Biochemist: Which surface of this bacterial SCP2 domain-containing protein does the nanobody cover?

The target is: MPKFPSKEWLDEAVRLTNADPECAIAGKGWKGDFGAVIEAEQGKLDKPFVIHVEPGDCDIKRARVLSDPDDLDELEPVYLARAPYSVWKQLLLGTLDPVEAVLKRRISMRGDLQPLIERMRYKGIADRVFAALKTEFPDGP

The starting nanobody is: QLQLVESGGGLVQAGGSMRLSCAASRNVANDIMGWHRQAPGKQRELVAKIFSKYTLYADSVKGRFTISRDNTKNTVYLQMNSLKVEDTAVYYCAAEIPLEFHDYWGQGTQVTVSS

Structural biologist: A hydrophobic patch on helices, formed by target Val99, Leu103, Leu113 and Ile117, plus a neighboring strand and loops carrying Arg105, Gly111 and Asp112. All structures and binding effects here are computed, not measured. Numbering runs sequentially along each chain, without an antibody scheme.

Biochemist: Binder Ile32 rests on target Leu103, and binder Phe51 on target Leu113 and Ile117. Does I32D+F51W raise binding?

Structural biologist: No, predicted binding falls sharply, and no reliable pose emerges. Burying a charge or crowding the patch could be responsible.

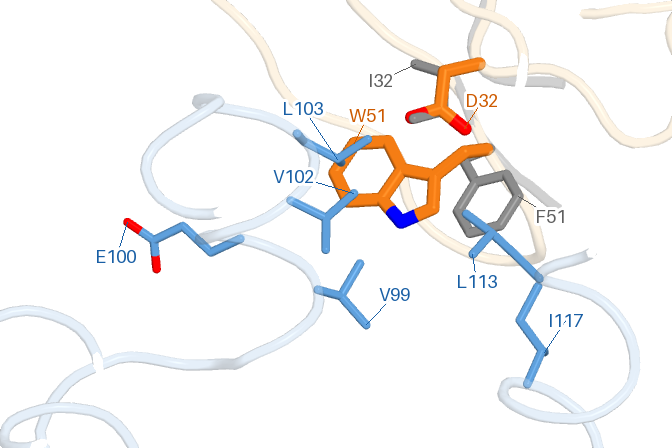
I32D+F51W overlaid on the earlier pose, with old side chains gray, new ones orange, and target residues, including Leu103, Leu113 and Ile117, blue. Dashes in these pictures mark polar contacts in a single prediction; only those that persist from model to model count as bonds in the text.

Biochemist: Binder Asn30 grazes target Asp112 and Gln114. Does N30S lose or gain affinity?

Structural biologist: Neither, as modelled. Serine only brushes Gln114, so little seems at stake. Asparagine stays.

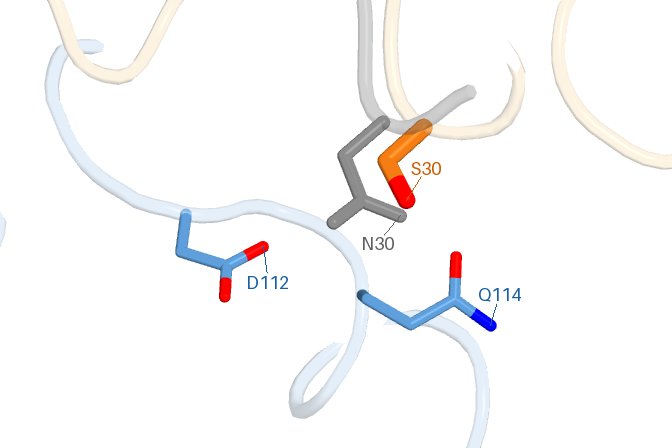
N30S beside target Asp112 and Gln114.

Biochemist: Binder Leu99 lies against target Gly111 and Asp112. How would you describe the impact of L99R?

Structural biologist: Positive, by prediction, making this the best design so far. Arginine only skims those residues, but its charge may suit the acidic Asp112.

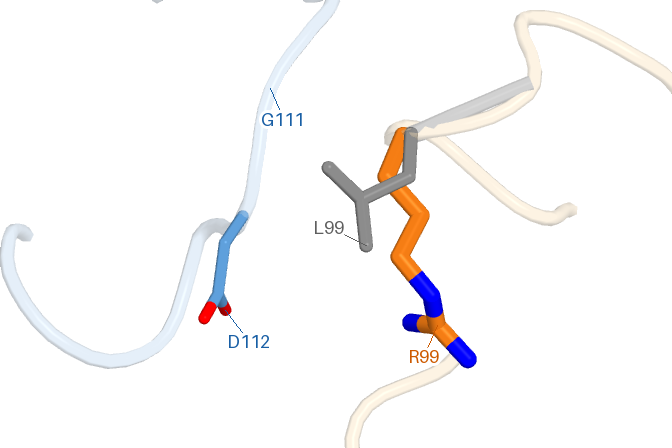
L99R beside target Gly111 and Asp112.

Biochemist: Binder Tyr54 covers target Val99 and Ile117, while binder Phe101 meets target Arg110. Is Y54P+F101W better, worse or tied?

Structural biologist: Far worse, with no dependable pose predicted. Proline may remove aromatic packing and distort CDR2, though tryptophan could contribute too.

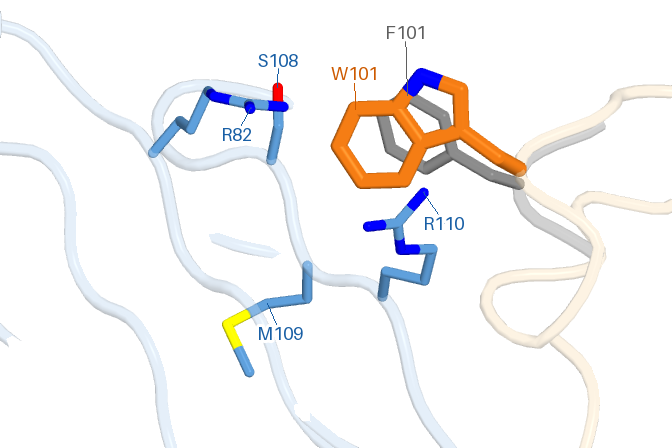
F101W near target Ser108, Met109 and Arg110.

Biochemist: Binder Arg99 skims target Gly111 and Asp112, and binder Asp103 forms a salt bridge with target Arg105. Does R99D+D103E raise binding?

Structural biologist: No, it greatly lowers computed binding. Glutamate keeps the bridge, and aspartate hydrogen-bonds to Asp112's backbone. But binder Pro98 loses its backbone bond to Gly111, and binder Glu96 its packing against Arg105, suggesting that CDR3 shifts.

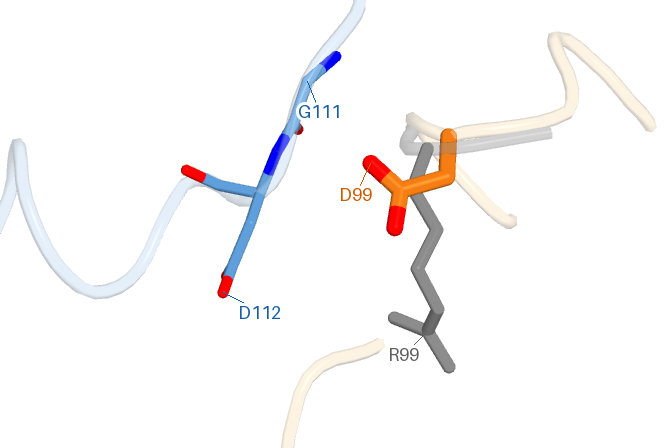
R99D beside target Gly111 and Asp112.

Biochemist: Binder Phe51 contacts target Leu113 and Ile117; binder Pro98 touches Leu113 and bonds to target Gly111. Does F51P+P98T lose or gain affinity?

Structural biologist: It loses heavily in the predictions, which settle on no pose. Proline probably cannot replace the ring's packing, but the changes aren't separated.

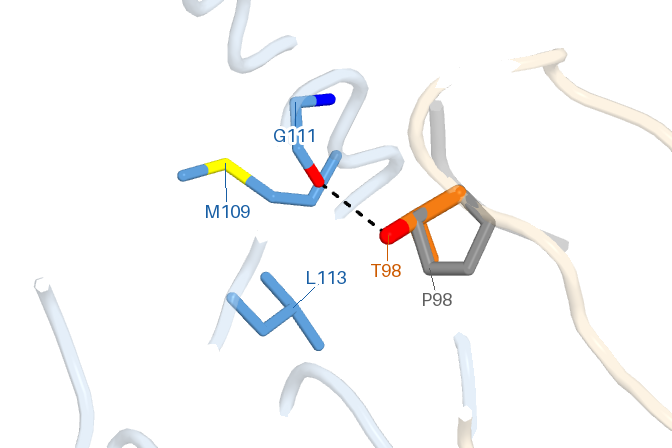
P98T near target Met109, Gly111 and Leu113.

Biochemist: Binder Asn30 brushes target Gln114, and binder Phe101 leans on target Arg110. What is the impact of N30R+F101G?

Structural biologist: Positive, as modelled, and both changes carry forward. Arginine forms a salt bridge with target Asp112 and lies against Gln114, while glycine hardly reaches Arg110. The bridge is a plausible cause, although removing the ring may also help.

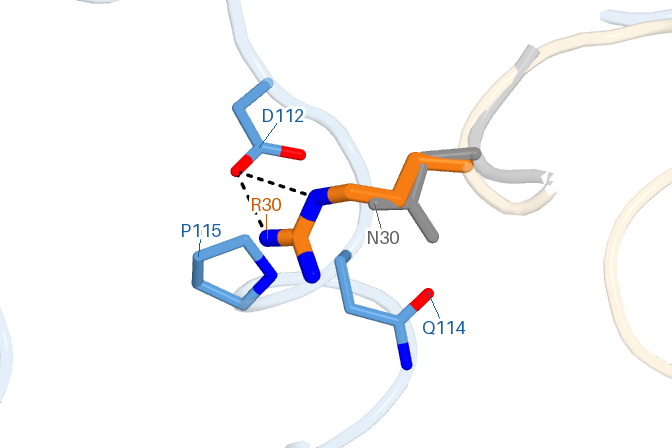
N30R near target Asp112, Gln114 and Pro115.

Biochemist: Binder Lys49, near target Arg105, contacts target Leu103 and hydrogen-bonds to its backbone. Binder Phe51 covers target Leu113 and Ile117. Is K49L+F51H better, worse or tied?

Structural biologist: Far worse, with no convincing pose computed. Leucine cannot make that side-chain bond, and histidine is probably too polar for the patch; either could matter.

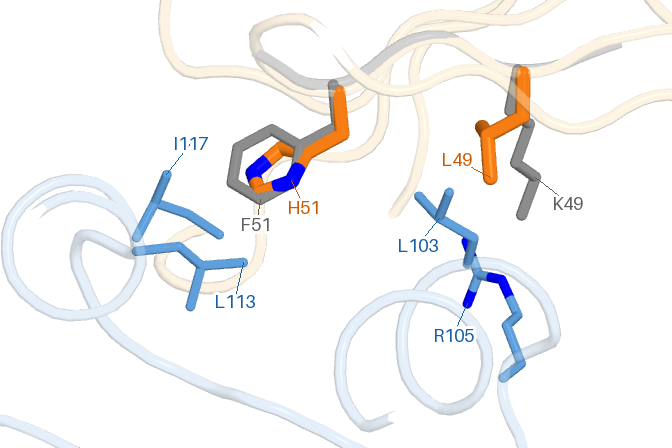
K49L+F51H overlaid on the earlier pose, with target Leu103, Arg105, Leu113 and Ile117.

Biochemist: Binder Thr55 just reaches target Leu103. Does T55L raise binding?

Structural biologist: No, predicted binding is flat, so threonine stays. Leucine finds no lasting contact, and binder Phe51 picks up Leu103 without evident benefit.

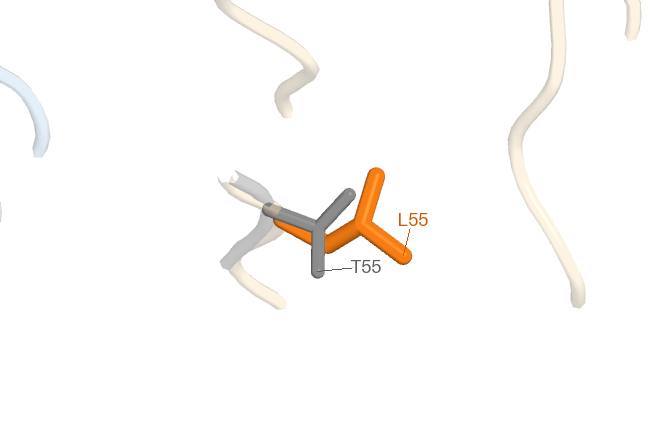
T55L, with no target residue close enough to draw.

Biochemist: Binder Ser52 grazes target Ile117, and binder Arg99 now rests on target Asp112. Does S52D+R99E lose or gain affinity?

Structural biologist: It loses predicted affinity. Aspartate only brushes target Gln114 and Ile117, while glutamate lies against target Gly111 and Asp112, where like charges probably repel.

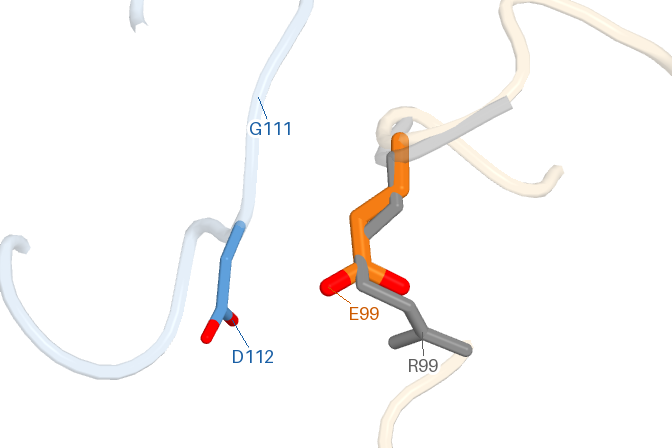
R99E beside target Gly111 and Asp112.

Biochemist: Binder Arg30 pairs with target Asp112 and touches Gln114; binder Pro98 holds target Gly111 and Leu113. How does R30T+P98E affect binding?

Structural biologist: Very negatively, by prediction. Glutamate keeps proline's contacts and threonine keeps Gln114, but the salt bridge disappears. That loss, or another acid near Asp112, may explain it.

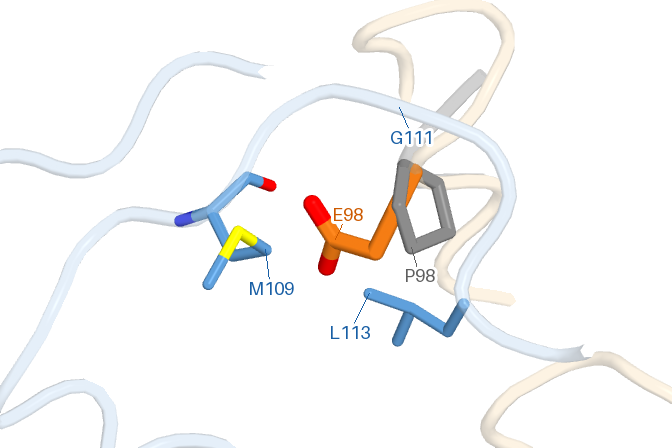
P98E near target Met109, Gly111 and Leu113.

Biochemist: Binder Leu56 sits against target Leu103 and Lys104. Is the L56F candidate better, worse or tied?

Structural biologist: Far worse, as computed. Phenylalanine touches the same residues, so the contacts don't explain it; perhaps the ring fits poorly.

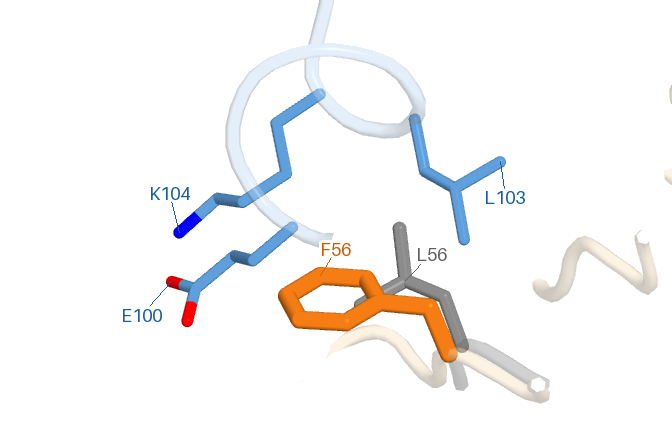
L56F near target Glu100, Leu103 and Lys104.

Biochemist: Binder Phe51 contacts target Leu113 and Ile117, and binder Pro98 target Gly111 and Leu113. Does F51L+P98N raise binding?

Structural biologist: It does in the predictions, becoming the best design so far. Both positions keep their contacts, leucine adds target Leu103, and asparagine hydrogen-bonds to target Met109's backbone. Binder Ile32 also reaches Leu113, suggesting a snugger hydrophobic fit.

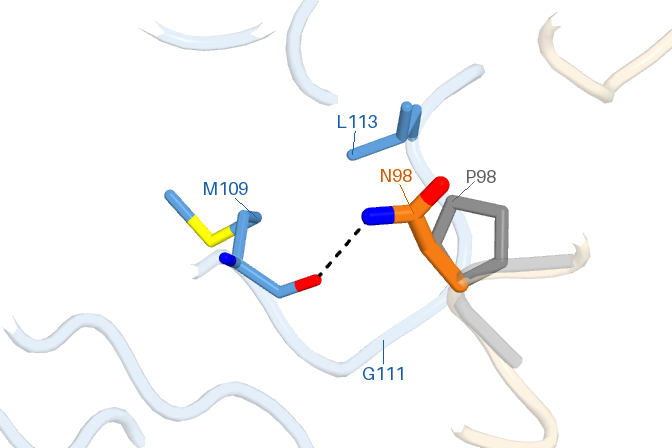
P98N near target Met109, Gly111 and Leu113.

Biochemist: Binder Arg30 engages target Asp112 and Gln114, while binder Glu100 skims target Arg110. Does R30D+E100Y lose or gain affinity?

Structural biologist: It loses a great deal of modelled affinity. Aspartate keeps only Gln114, and tyrosine has no stable partner. Binder Arg99 takes over the Asp112 bridge but loses a backbone bond to target Gly111, and binder Glu96 loses packing against target Arg105. The charge reversal is a likely contributor.

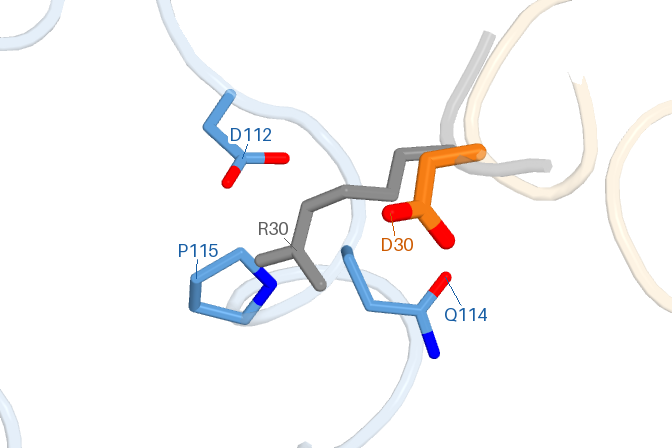
R30D near target Asp112, Gln114 and Pro115.

Biochemist: Binder Ile32 touches target Leu103 and Leu113, and binder Glu96 pairs with target Arg105. What is the impact of I32N+E96Y?

Structural biologist: Strongly negative, with no trustworthy pose predicted. The candidate gives up both a hydrophobic side chain and a bridging charge, and either might be decisive.

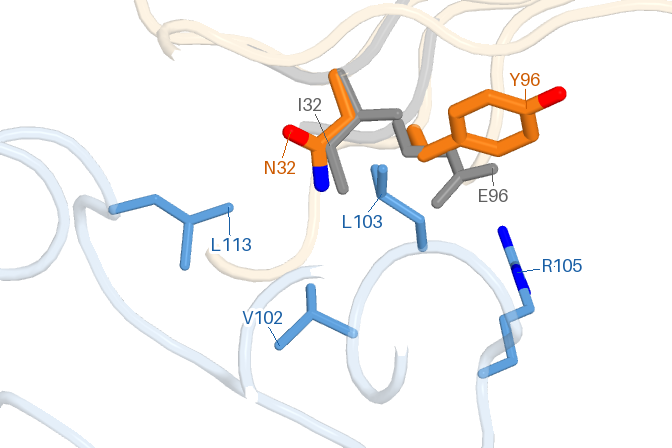
I32N+E96Y overlaid on the earlier pose, with target Leu103, Arg105 and Leu113.

Biochemist: Binder Asn98 bonds to the backbones of target Met109 and Gly111 and touches Leu113. Is N98A better, worse or tied?

Structural biologist: A predicted tie, so asparagine stays. Alanine loses only the Met109 bond, which therefore seems dispensable.

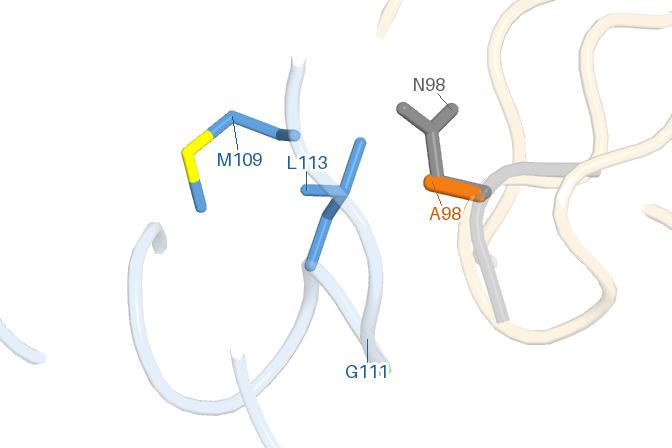
N98A near target Met109, Gly111 and Leu113.

Biochemist: Binder Lys49 bonds to target Leu103 but sits near the like charge of target Arg105. Does K49W raise binding?

Structural biologist: No, expected binding drops steeply. Tryptophan touches Leu103 without the hydrogen bond, while binder Tyr54 and Glu96 lose packing against target Ile117 and Arg105, respectively. Its bulk may push the surfaces apart.

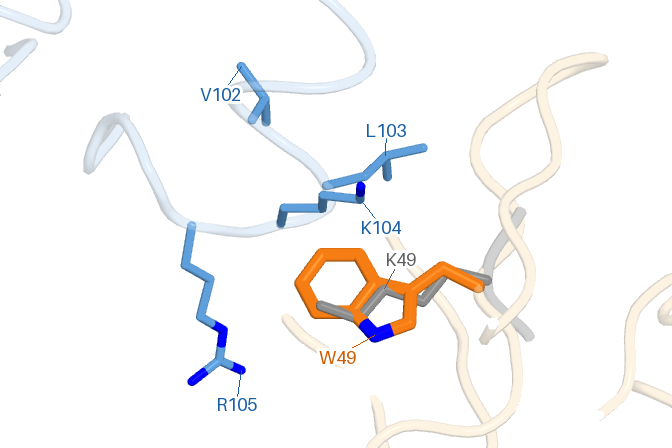
K49W near target Leu103, Lys104 and Arg105.

Biochemist: Binder Arg30 engages target Asp112 and Gln114; binder Asn98 meets target Met109, Gly111 and Leu113. Does R30N+N98F lose or gain affinity?

Structural biologist: It loses substantially, as modelled. Asparagine keeps Gln114 but not the salt bridge. Phenylalanine retains the Gly111 bond and lies against target Val102, Met109 and Leu113, while binder Ile32 loses Leu113. Crowding may compound the missing charge.

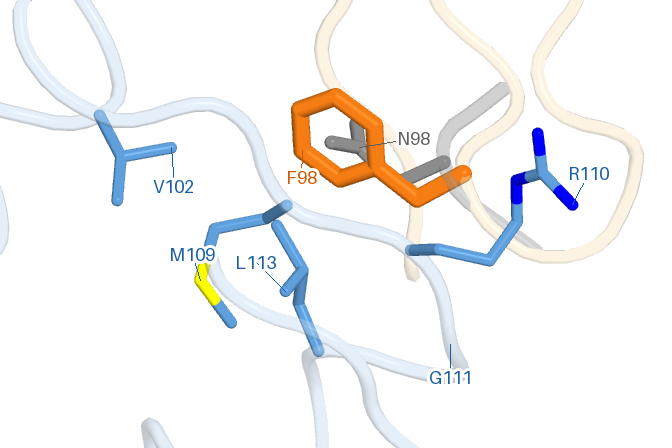
N98F near target Val102, Met109, Gly111 and Leu113.

Biochemist: Which design is best overall?

Structural biologist: The one carrying N30R+F51L+P98N+L99R+F101G. It is predicted to bind far better than the start, with a confidently modelled interface.

Its sequence is: QLQLVESGGGLVQAGGSMRLSCAASRNVARDIMGWHRQAPGKQRELVAKILSKYTLYADSVKGRFTISRDNTKNTVYLQMNSLKVEDTAVYYCAAEINREGHDYWGQGTQVTVSS

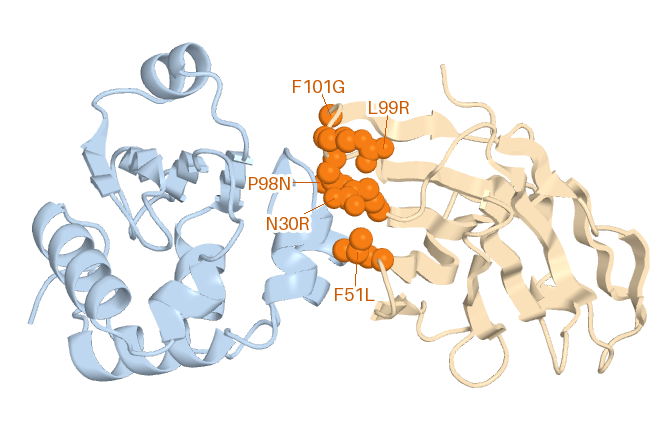
The final complex, with the target pale blue, the binder pale orange and side chains that differ from the start as orange spheres.

Biochemist: What does this target want from a binder?

Structural biologist: The predictions favor a hydrophobic center of binder Ile32, Leu51, Tyr54 and Leu56 over target Val99, Leu103, Leu113 and Ile117, with binder Lys49 bonding to Leu103's backbone. Around it they favor complementary charges: binder Arg30 and Arg99 by target Asp112, and binder Glu96 and Asp103 by target Arg105. Binder position 98 holds target Gly111 through its backbone, and a small side chain, asparagine or alanine, serves there.

They disfavor larger aromatics at binder positions 49 and 56. They also argue against acids near target Asp112 and polar residues or proline in the hydrophobic center, though that evidence comes from paired changes.